Designing a minibinder against an acetyltransferase

A glycine, set in a loop between an arginine and a phenylalanine, is the most distinctive residue of this site on the target, an acetyltransferase. With no side chain, it leaves the main chain around it unusually accessible. The binder was a helical protein of 64 residues. Every structure and outcome described here was computed by a structure prediction model, and real binding may differ.

Target sequence: MRVLHIAAGKYQEASVSLLQKGEWTGTLKKRFDFDWEKEEQYEVYKITVTGDNSIQGLMSLLTIAPELRLEIRLLESARENIGSAKVYDRIAGCLIAFACKLAFKRGFGGFVSLVPKTELIAHYIAKYNFFPQGKHLAIDGDASFTLITEYLENDSK

Starting binder sequence: NTLEMLMARLERAYESSKRIYPGSDRLVSPEEFEALREKLRSLEGESEEVIAELAQEIMKALFR

Co-folded model of the target and the binder:
Amino acid sequence: MRVLHIAAGKYQEASVSLLQKGEWTGTLKKRFDFDWEKEEQYEVYKITVTGDNSIQGLMSLLTIAPELRLEIRLLESARENIGSAKVYDRIAGCLIAFACKLAFKRGFGGFVSLVPKTELIAHYIAKYNFFPQGKHLAIDGDASFTLITEYLENDSK
Amino acid sequence: NTLEMLMARLERAYESSKRIYPGSDRLVSPEEFEALREKLRSLEGESEEVIAELAQEIMKALFR
């Protein structure tokens, strides 16, 4: 998977892996708004950029097996990736696409859901092709595959 | 209805897999898919836990 370093105009390799116990420390805490310690009971994933060795985004997942559903509980980019001075683009896209890939592997047909802040609903629909379903947004099938192709398997030049 | 929702999701998963893996020998044929779809439909009246467990196995079975 690849993220875009905006100032350099270049894609850089990134990887998603479980956040290890002890990685949520004082310097990392200053770079995120959510209290990720409270998410320890869930699967917490980090995205890291090769050569940078810094965590650039976090995502927590909840498996809701009776509904064959993988829910994104929280999704947050590091502070340096938010706003006009954004360092890396595609952080959220790579994390969401990783969740879609897990949802295929787990036999959920790529079905991923989230409950966004009201002001972000239109953003998730327009950028990632989520669709409304009850109280949450959801994605599956072709749309989940499109994210996997775009963010995880695409070698854009 | 949970079963109706899972039936629709099974169909979407198959259609998307045909796009992901065009011409793949690993994806079940349309005839095999209809058998999986009918297997899922036959769970009408089962508990939600049984439906979910068997639906997950049916979803995985889209690939040989």
């Amino acid at each position: 998977m690849r993220v875009l370093h905006i100032a350099a105009g270049k894609y850089q390799e990134a990887s998603v892996s479980l956040l290890q116990k002890g990685e949520w420390t004082g310097t990392l805490k200053k770079r995120f708004d959510f209290d990720w310690e409270k998410e320890e009971q869930y699967e917490v994933y980090k995205i890291t950029v090769t050569g940078d060795n810094s965590i650039q985004g976090l995502m927590s997942l909840l498996t809701i097996a009776p509904e064959l559903r993988l829910e994104i509980r929280l999704l947050e980019s590091a502070r340096e990736n938010i706003g006009s001075a954004k360092v890396y683009d595609r952080i959220a896209g790579c994390l969401i696409a990783f969740a879609c890939k897990l949802a295929f592997k787990r036999g959920f047909g790529g079905f991923v859901s989230l409950v966004p802040k009201t002001e972000l609903i239109a953003h998730y629909i327009a950028k990632y092709n989520f669709f409304p379903q009850g109280k949450h947004l959801a994605i599956d099938g072709d749309a989940s595959f499109t994210l996997i192709t775009e963010y995880l398997e695409n070698d854009s030049k | 209805n949970t079963l109706e929702m899972l039936m629709a999701r099974l169909e979407r998963a198959y259609e998307s897999s045909k796009r992901i893996y065009p011409g793949s020998d690993r994806l079940v044929s349309p005839e095999e898919f209809e058998a999986l779809r009918e297997k899922l439909r036959s769970l009408e009246g089962e508990s939600e836990e049984v439906i979910a467990e068997l639906a997950q196995e049916i979803m995985k079975a889209l690939f040989r």

The starting design could not be placed reliably on the target. Each candidate was made from the best design so far and compared with it. Substitutions always refer to the binder.

(1) The first candidate carried Lys60→Ile in helix 3, where the lysine had no dependable contacts because the starting complex was so uncertain. The substitution was predicted to boost binding greatly, and it was kept. The complex now had a defined arrangement, with Ile60 resting against target Gly107. A compact hydrocarbon side chain can probably cover this stretch of backbone more easily than lysine, whose charge needs water and may be repelled by the neighbouring target Lys105 and Arg106.

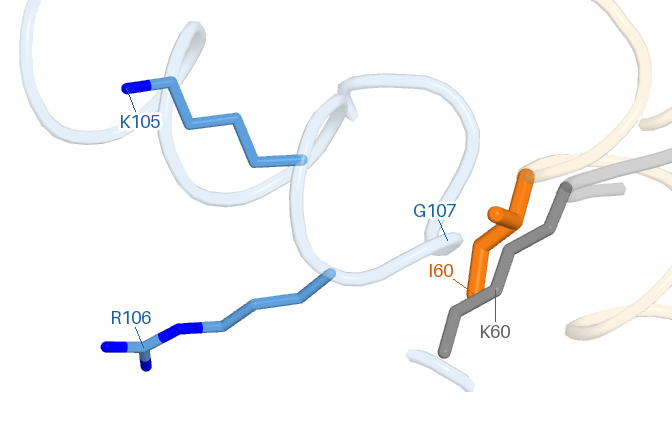
Lys60→Ile beside target Lys105, Arg106 and Gly107, with the old side chain in gray, the new one in orange and the target residues in blue. Here and below, any dashes link polar atoms that lie close in one sampled model; the discussion ignores those that don't recur across predictions.

(2) Arg9→Tyr changed a helix 1 residue that hydrogen-bonded to the backbone of target Glu67, Leu68 and Phe108 and lay against Leu68 and Phe111. The predicted effect was strongly negative, so Arg9 stayed. The tyrosine variant had no reliable position on the target. Arginine's guanidinium group can donate hydrogen bonds to several carbonyl oxygens at once, and a single hydroxyl on a rigid ring presumably could not take over that job.

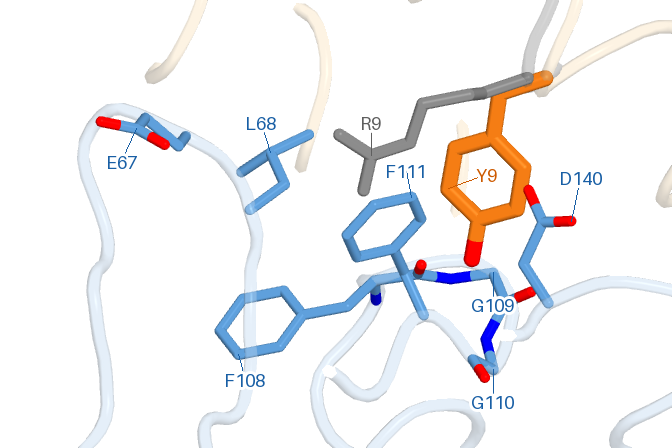
Arg9→Tyr overlaid on the earlier complex, among target residues including Glu67, Leu68, Phe108 and Phe111.

(3) Further along helix 1, Ser16→Ala removed the hydroxyl from a side chain touching target Gly141 and Asp142. This was predicted to stabilize the complex, and the candidate became the best design so far. Ala16 touched only Gly141, but binder Arg12 now lay against target Asp140, while binder Arg19 reached Phe145 and hydrogen-bonded to Thr146. Alanine favors helices and has no polar group to bury, which may have let helix 1 settle more closely.

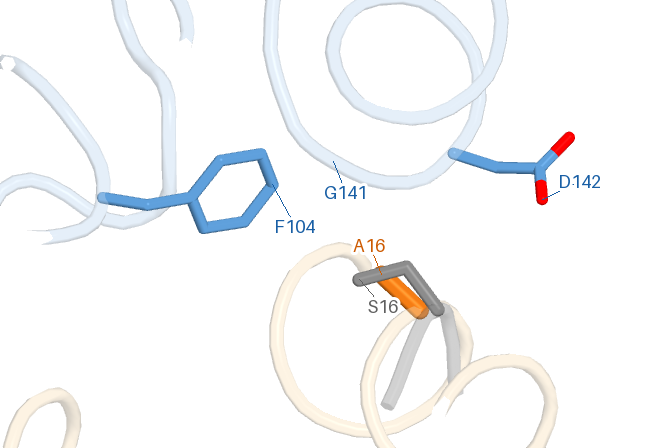
Ser16→Ala with target Phe104, Gly141 and Asp142.

(4) Ile20→Asp put a charge one helical turn later, where isoleucine had leaned on target Phe145. Predicted binding was essentially unchanged, and the substitution was not adopted. Asp20 had no lasting contact with the target. Other contacts shifted: binder Ser17 gained a hydrogen bond to target Asp142, for example, while binder Ala16 left Gly141. Either the gains offset the losses or the contact with Phe145 had contributed little.

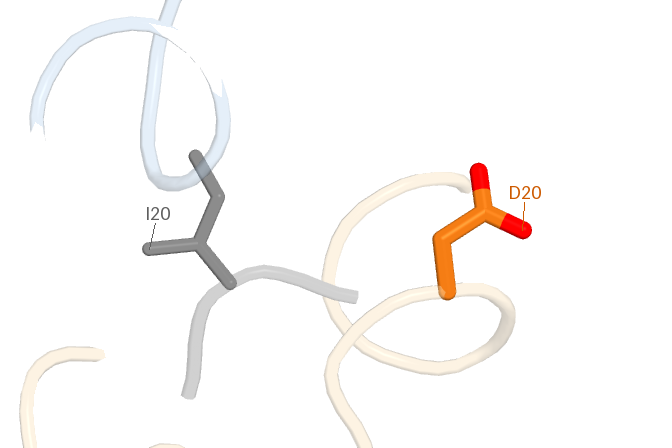
Ile20→Asp with the earlier binder overlaid on the new complex, and no target residue near enough to be drawn.

(5) In helix 3, Met59→Phe replaced a side chain that stretched across target Gly107, Phe108 and Gly109. The substitution was predicted to diminish binding and was set aside. Phe59 retained the glycines and reached Leu68 but lost Phe108, and binder Arg12 and Arg19 lost packing contacts even as Ala16 and Tyr21 gained some. Flexible methionine probably followed the contour of this loop better than a flat ring could.

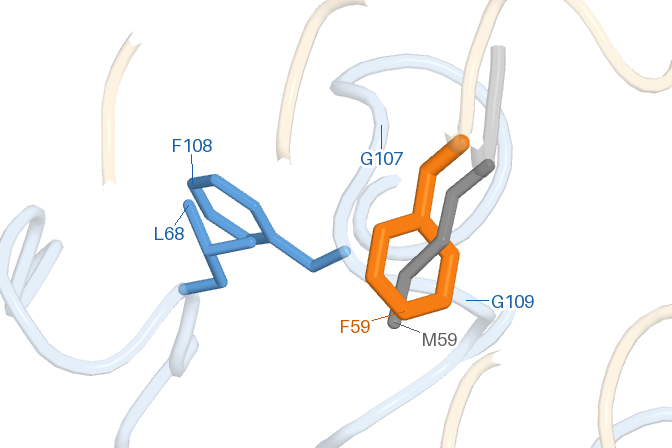
Met59→Phe with target Leu68, Gly107, Phe108 and Gly109.

(6) Glu48→Tyr altered a position early in helix 3 that had no regular partner on the target. The predicted effect was neutral, and Glu48 remained. Tyr48 did reach the target, lying against Pro66 and Glu67 and hydrogen-bonding to the Pro66 backbone. New contacts need not bring a net gain, perhaps because a hydrogen bond at an exposed edge merely replaces one made with water.

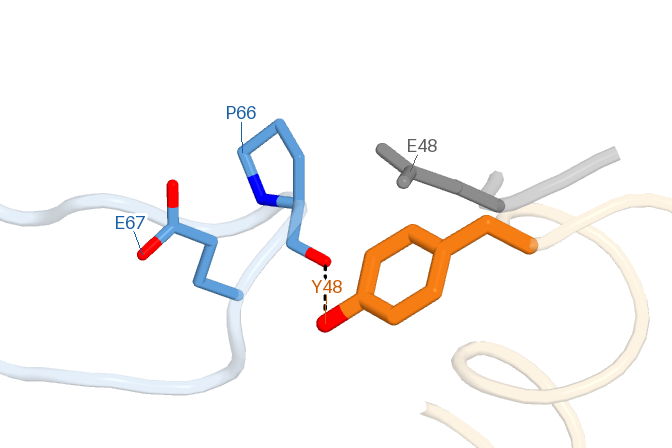
Glu48→Tyr beside target Pro66 and Glu67.

(7) This candidate combined Arg12→Ala with Phe63→Leu. Arg12 had rested on target Asp140 and formed a salt bridge with it, while Phe63 had met target Phe104. The pair was predicted to destabilize the complex severely, and both were discarded. No dependable arrangement remained. Removing a charge pair from helix 1 and an aromatic pair from helix 3 may have loosened both sides of the interface, but the share due to each is unknown.

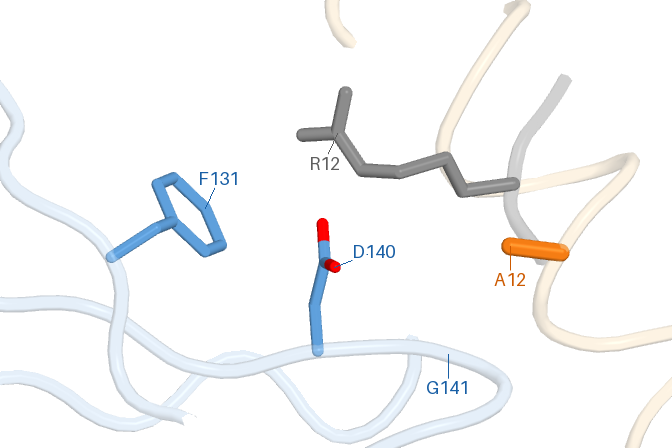
Arg12→Ala with target Phe131, Asp140 and Gly141.

(8) Gln56→Asn shortened a helix 3 side chain that touched target Leu68 and Gly107 and hydrogen-bonded to the backbone of Arg106. The predicted effect was negative, so glutamine was retained. Asn56 still touched Leu68 and bonded to the backbone of both Arg106 and Gly107, but it no longer packed against Gly107. Binder Phe63 also parted from target Phe104. The shorter amide may have made its hydrogen bonds at the cost of the fit elsewhere.

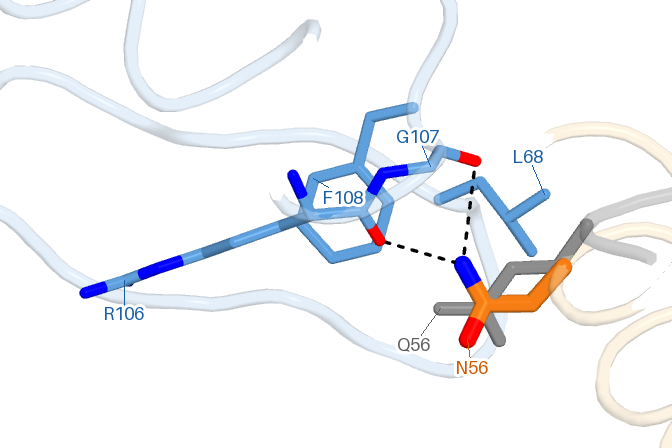
Gln56→Asn with target Leu68, Arg106, Gly107 and Phe108.

(9) Ile60→Glu placed an acid at the position covering target Gly107. A large loss of binding was predicted, and Ile60 stayed. The binder could no longer be positioned with any certainty. Since lysine and glutamate both fared poorly here, the likely problem was burying a charge of either sign against the glycine, more than repulsion from nearby basic residues.

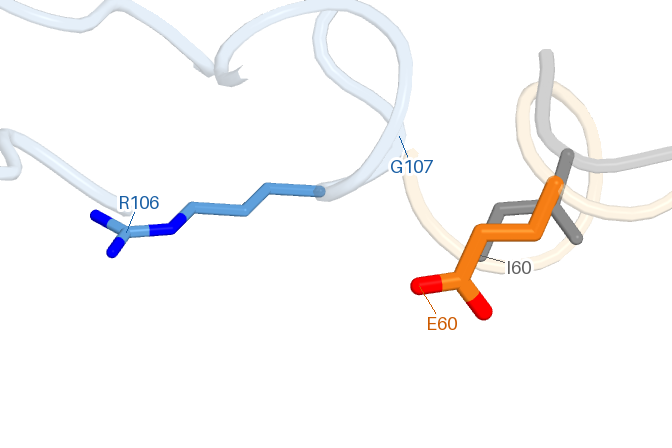
Ile60→Glu beside target Arg106 and Gly107.

(10) Met5→Tyr and Ala52→Val were made together. Met5 in helix 1 had only grazed target Gln133, and Ala52 in helix 3 had sat against target Pro66 and Leu68. The combination was predicted to boost binding, and both substitutions were carried forward. Tyr5 lay against Gln133 and hydrogen-bonded to it, while Val52 kept the same partners as alanine. The new polar contact, fuller hydrophobic packing or both could have been responsible.

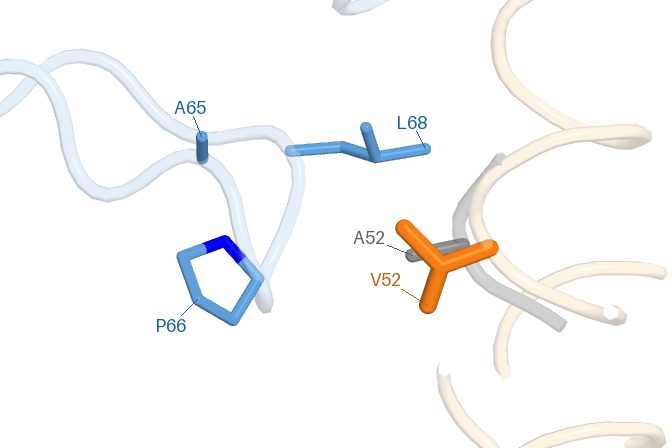
Ala52→Val with target Ala65, Pro66 and Leu68.

(11) Arg12→Lys and Arg19→Lys exchanged one basic side chain for another in helix 1. Arg12 had packed and paired with target Asp140, and Arg19 had done likewise with Asp142 while also touching Phe145 and hydrogen-bonding to Thr146. Together they were predicted to destabilize the complex, so the arginines were kept. Lys12 preserved the Asp140 interactions, but Lys19 held only its salt bridge. Charge alone seemed insufficient, possibly because lysine lacks arginine's broad, flat tip, although neither substitution was tested separately.

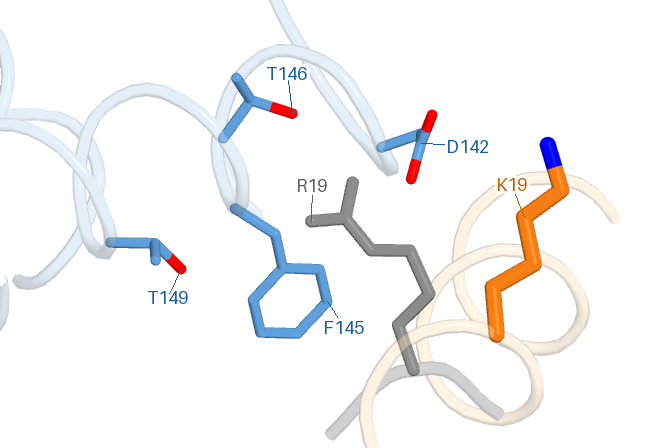
Arg19→Lys with target Asp142, Phe145, Thr146 and Thr149.

(12) The next candidate paired Ala13→Ile with Gln56→Glu. Ala13 had just brushed target Gly109, whereas Gln56 lay on Leu68 and Gly107 and bonded to the Arg106 backbone. The predicted effect was sharply negative, and neither was retained. The variant found no trustworthy placement. Isoleucine may have crowded a narrow gap, and glutamate cannot ordinarily donate a hydrogen bond to a carbonyl as glutamine can. Either could account for the result.

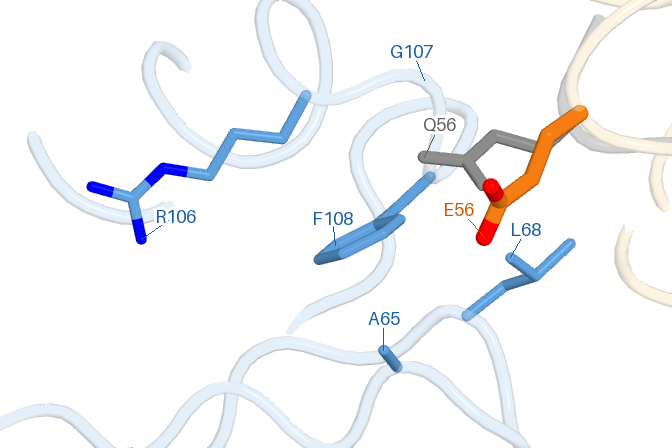
Gln56→Glu overlaid on the earlier complex, with target residues including Leu68, Arg106 and Gly107.

(13) Tyr5→Ser kept a hydroxyl but removed the ring of the residue that touched and hydrogen-bonded to target Gln133. This was predicted to diminish binding greatly, and tyrosine stayed. Ser5 made no persistent target contact, and binder Arg9, Arg12 and Arg19 each lost packing. Methionine had been workable here with hardly any contact, so the missing hydrogen bond was probably not the whole cause. A large side chain that suits a helix may also matter.

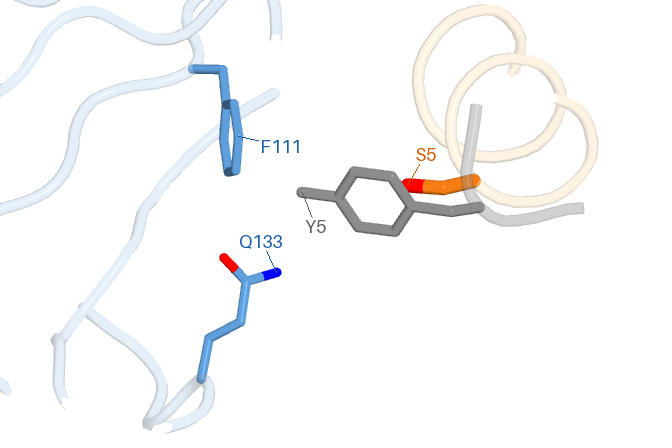
Tyr5→Ser with target Phe111 and Gln133.

(14) Ser24→Thr added a methyl group in the loop after helix 1, at a residue with no sustained target contact. The predicted effect was positive, making this the best design so far. Thr24 did not engage the target either. Binder Tyr5 switched from target Gln133 to Glu67, Leu6 gained Leu68 as Arg9 stopped packing against it, and Arg12 gained Phe131. The loop may have adjusted the lie of helix 1, but the contacts offered no direct explanation.

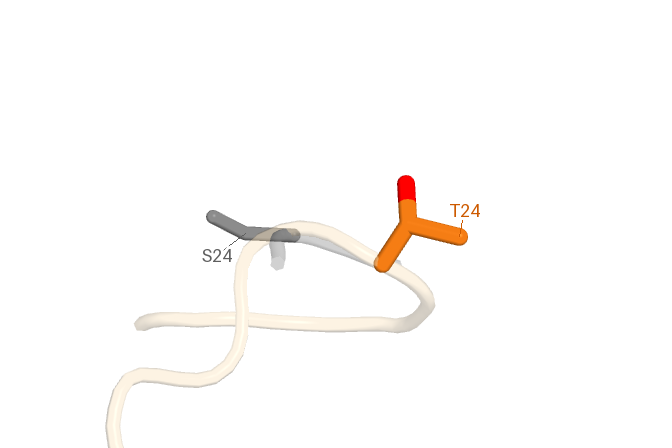
Ser24→Thr with the earlier binder overlaid on the new complex, and no target residue within drawing distance.

(15) Arg19→Tyr replaced a side chain that now rested on target Asp142 and formed a salt bridge with it. The substitution was predicted to destabilize the complex and was dropped. Tyr19 touched Asp142 and Phe145 but could not pair charges, and the newly gained contacts of binder Tyr5, Leu6 and Arg12 disappeared. Taken with the lysine candidate, this suggested that position 19 benefits from both positive charge and a broad packing surface.

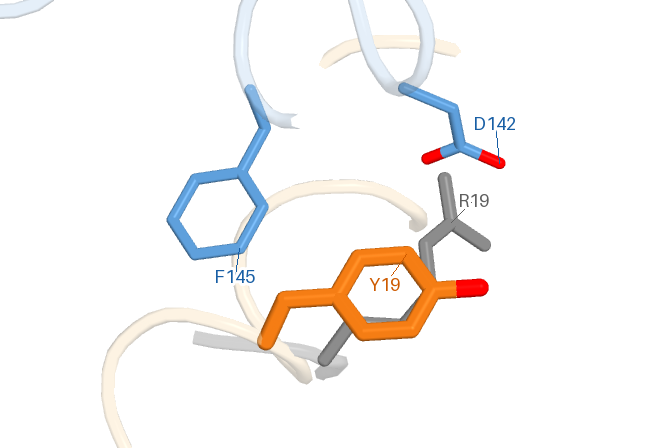
Arg19→Tyr beside target Asp142 and Phe145, with the earlier binder overlaid on the new complex.

(16) Pro22→Lys and Glu46→Ala changed two loop residues, neither in regular contact with the target. The pair made no appreciable difference to predicted binding and was not carried forward. Both new side chains stayed clear of the target, although binder Arg19 no longer packed against target Asp142. These loops apparently tolerated some change in charge and flexibility.

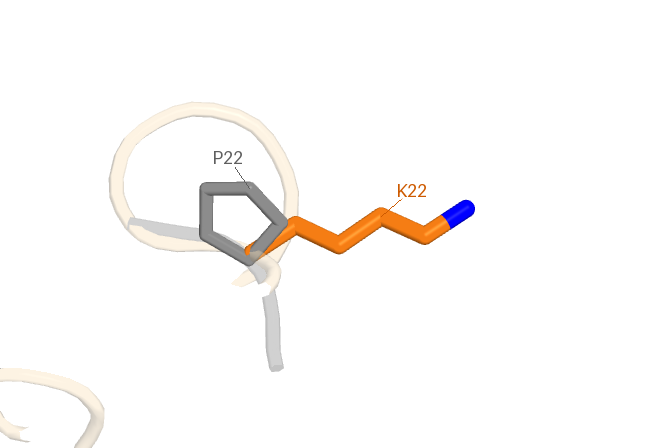
Pro22→Lys, with no target residue close enough to appear.

(17) Glu44→Ala removed a charge from the loop before helix 3, where the glutamate had no lasting target partner. The predicted stability of the complex stayed about level, and Glu44 was left in place. Alanine likewise made no lasting contact, as would be expected if this position mainly faced solvent.

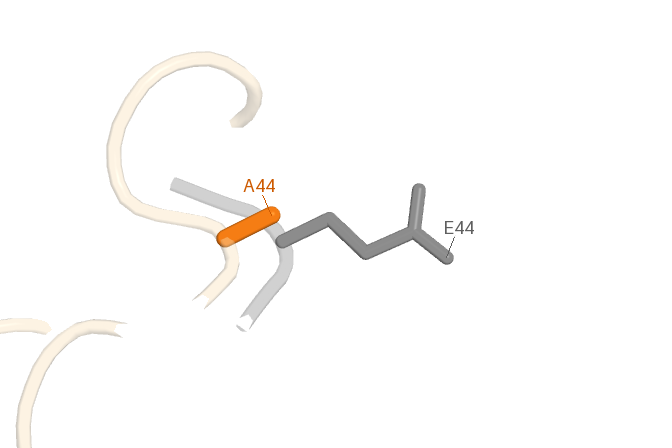
Glu44→Ala, shown without target residues because none lies near enough.

(18) Gln56→Tyr put an aromatic ring where glutamine met target Leu68 and Gly107 and hydrogen-bonded to the Arg106 backbone. Binding was predicted to diminish steeply, and the substitution was rejected. Tyr56 kept only Leu68, while binder Tyr5, Leu6 and Arg12 lost their contacts with target Glu67, Leu68 and Phe131, respectively. Together with the asparagine and glutamate candidates, this suggested a need for a neutral hydrogen-bond donor of glutamine's length and slimness.

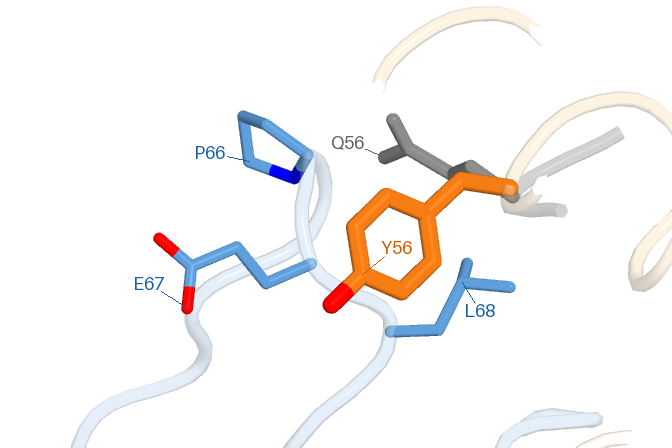
Gln56→Tyr near target Pro66, Glu67 and Leu68, with the earlier binder overlaid on the new complex.

The best design overall was candidate 14, which carried Met5→Tyr, Ser16→Ala, Ser24→Thr, Ala52→Val and Lys60→Ile. It was predicted to bind far better than the starting design, and its interface was modelled with confidence.

Final binder sequence: NTLEYLMARLERAYEASKRIYPGTDRLVSPEEFEALREKLRSLEGESEEVIVELAQEIMIALFR

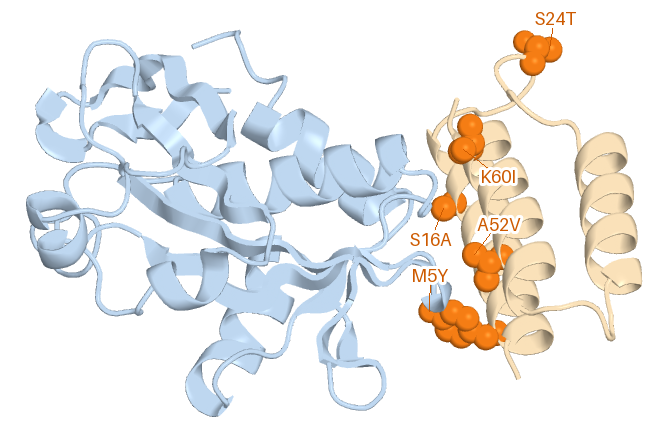
The whole final complex, with the target in pale blue, the binder in pale orange and the side chains that differ from the start as orange spheres.

The predictions favored a binder whose helix 3 covers the target loop around Gly107 with uncharged side chains. Position 60 suited a hydrophobic isoleucine, position 59 a flexible methionine, and position 56 a glutamine reaching the Arg106 backbone. Val52 against target Pro66 and Phe63 against target Phe104 and Gly109 flanked this patch, though neither was tested alone.

On helix 1, the predictions favored arginine at position 9 for the backbone of target Glu67, Leu68 and Phe108, and arginines at 12 and 19 for target Asp140 and Asp142, with the evidence for 12 coming only from paired substitutions. Position 16 suited a small nonpolar residue against target Gly141, and position 5 a large one such as tyrosine. Threonine at loop position 24 helped for unclear reasons, while the changes tried at 20, 22, 44, 46 and 48 mattered little. The predictions argued against a charge at 60, aromatic rings at 9, 19, 56 or 59, and shorter side chains at 5 or 56.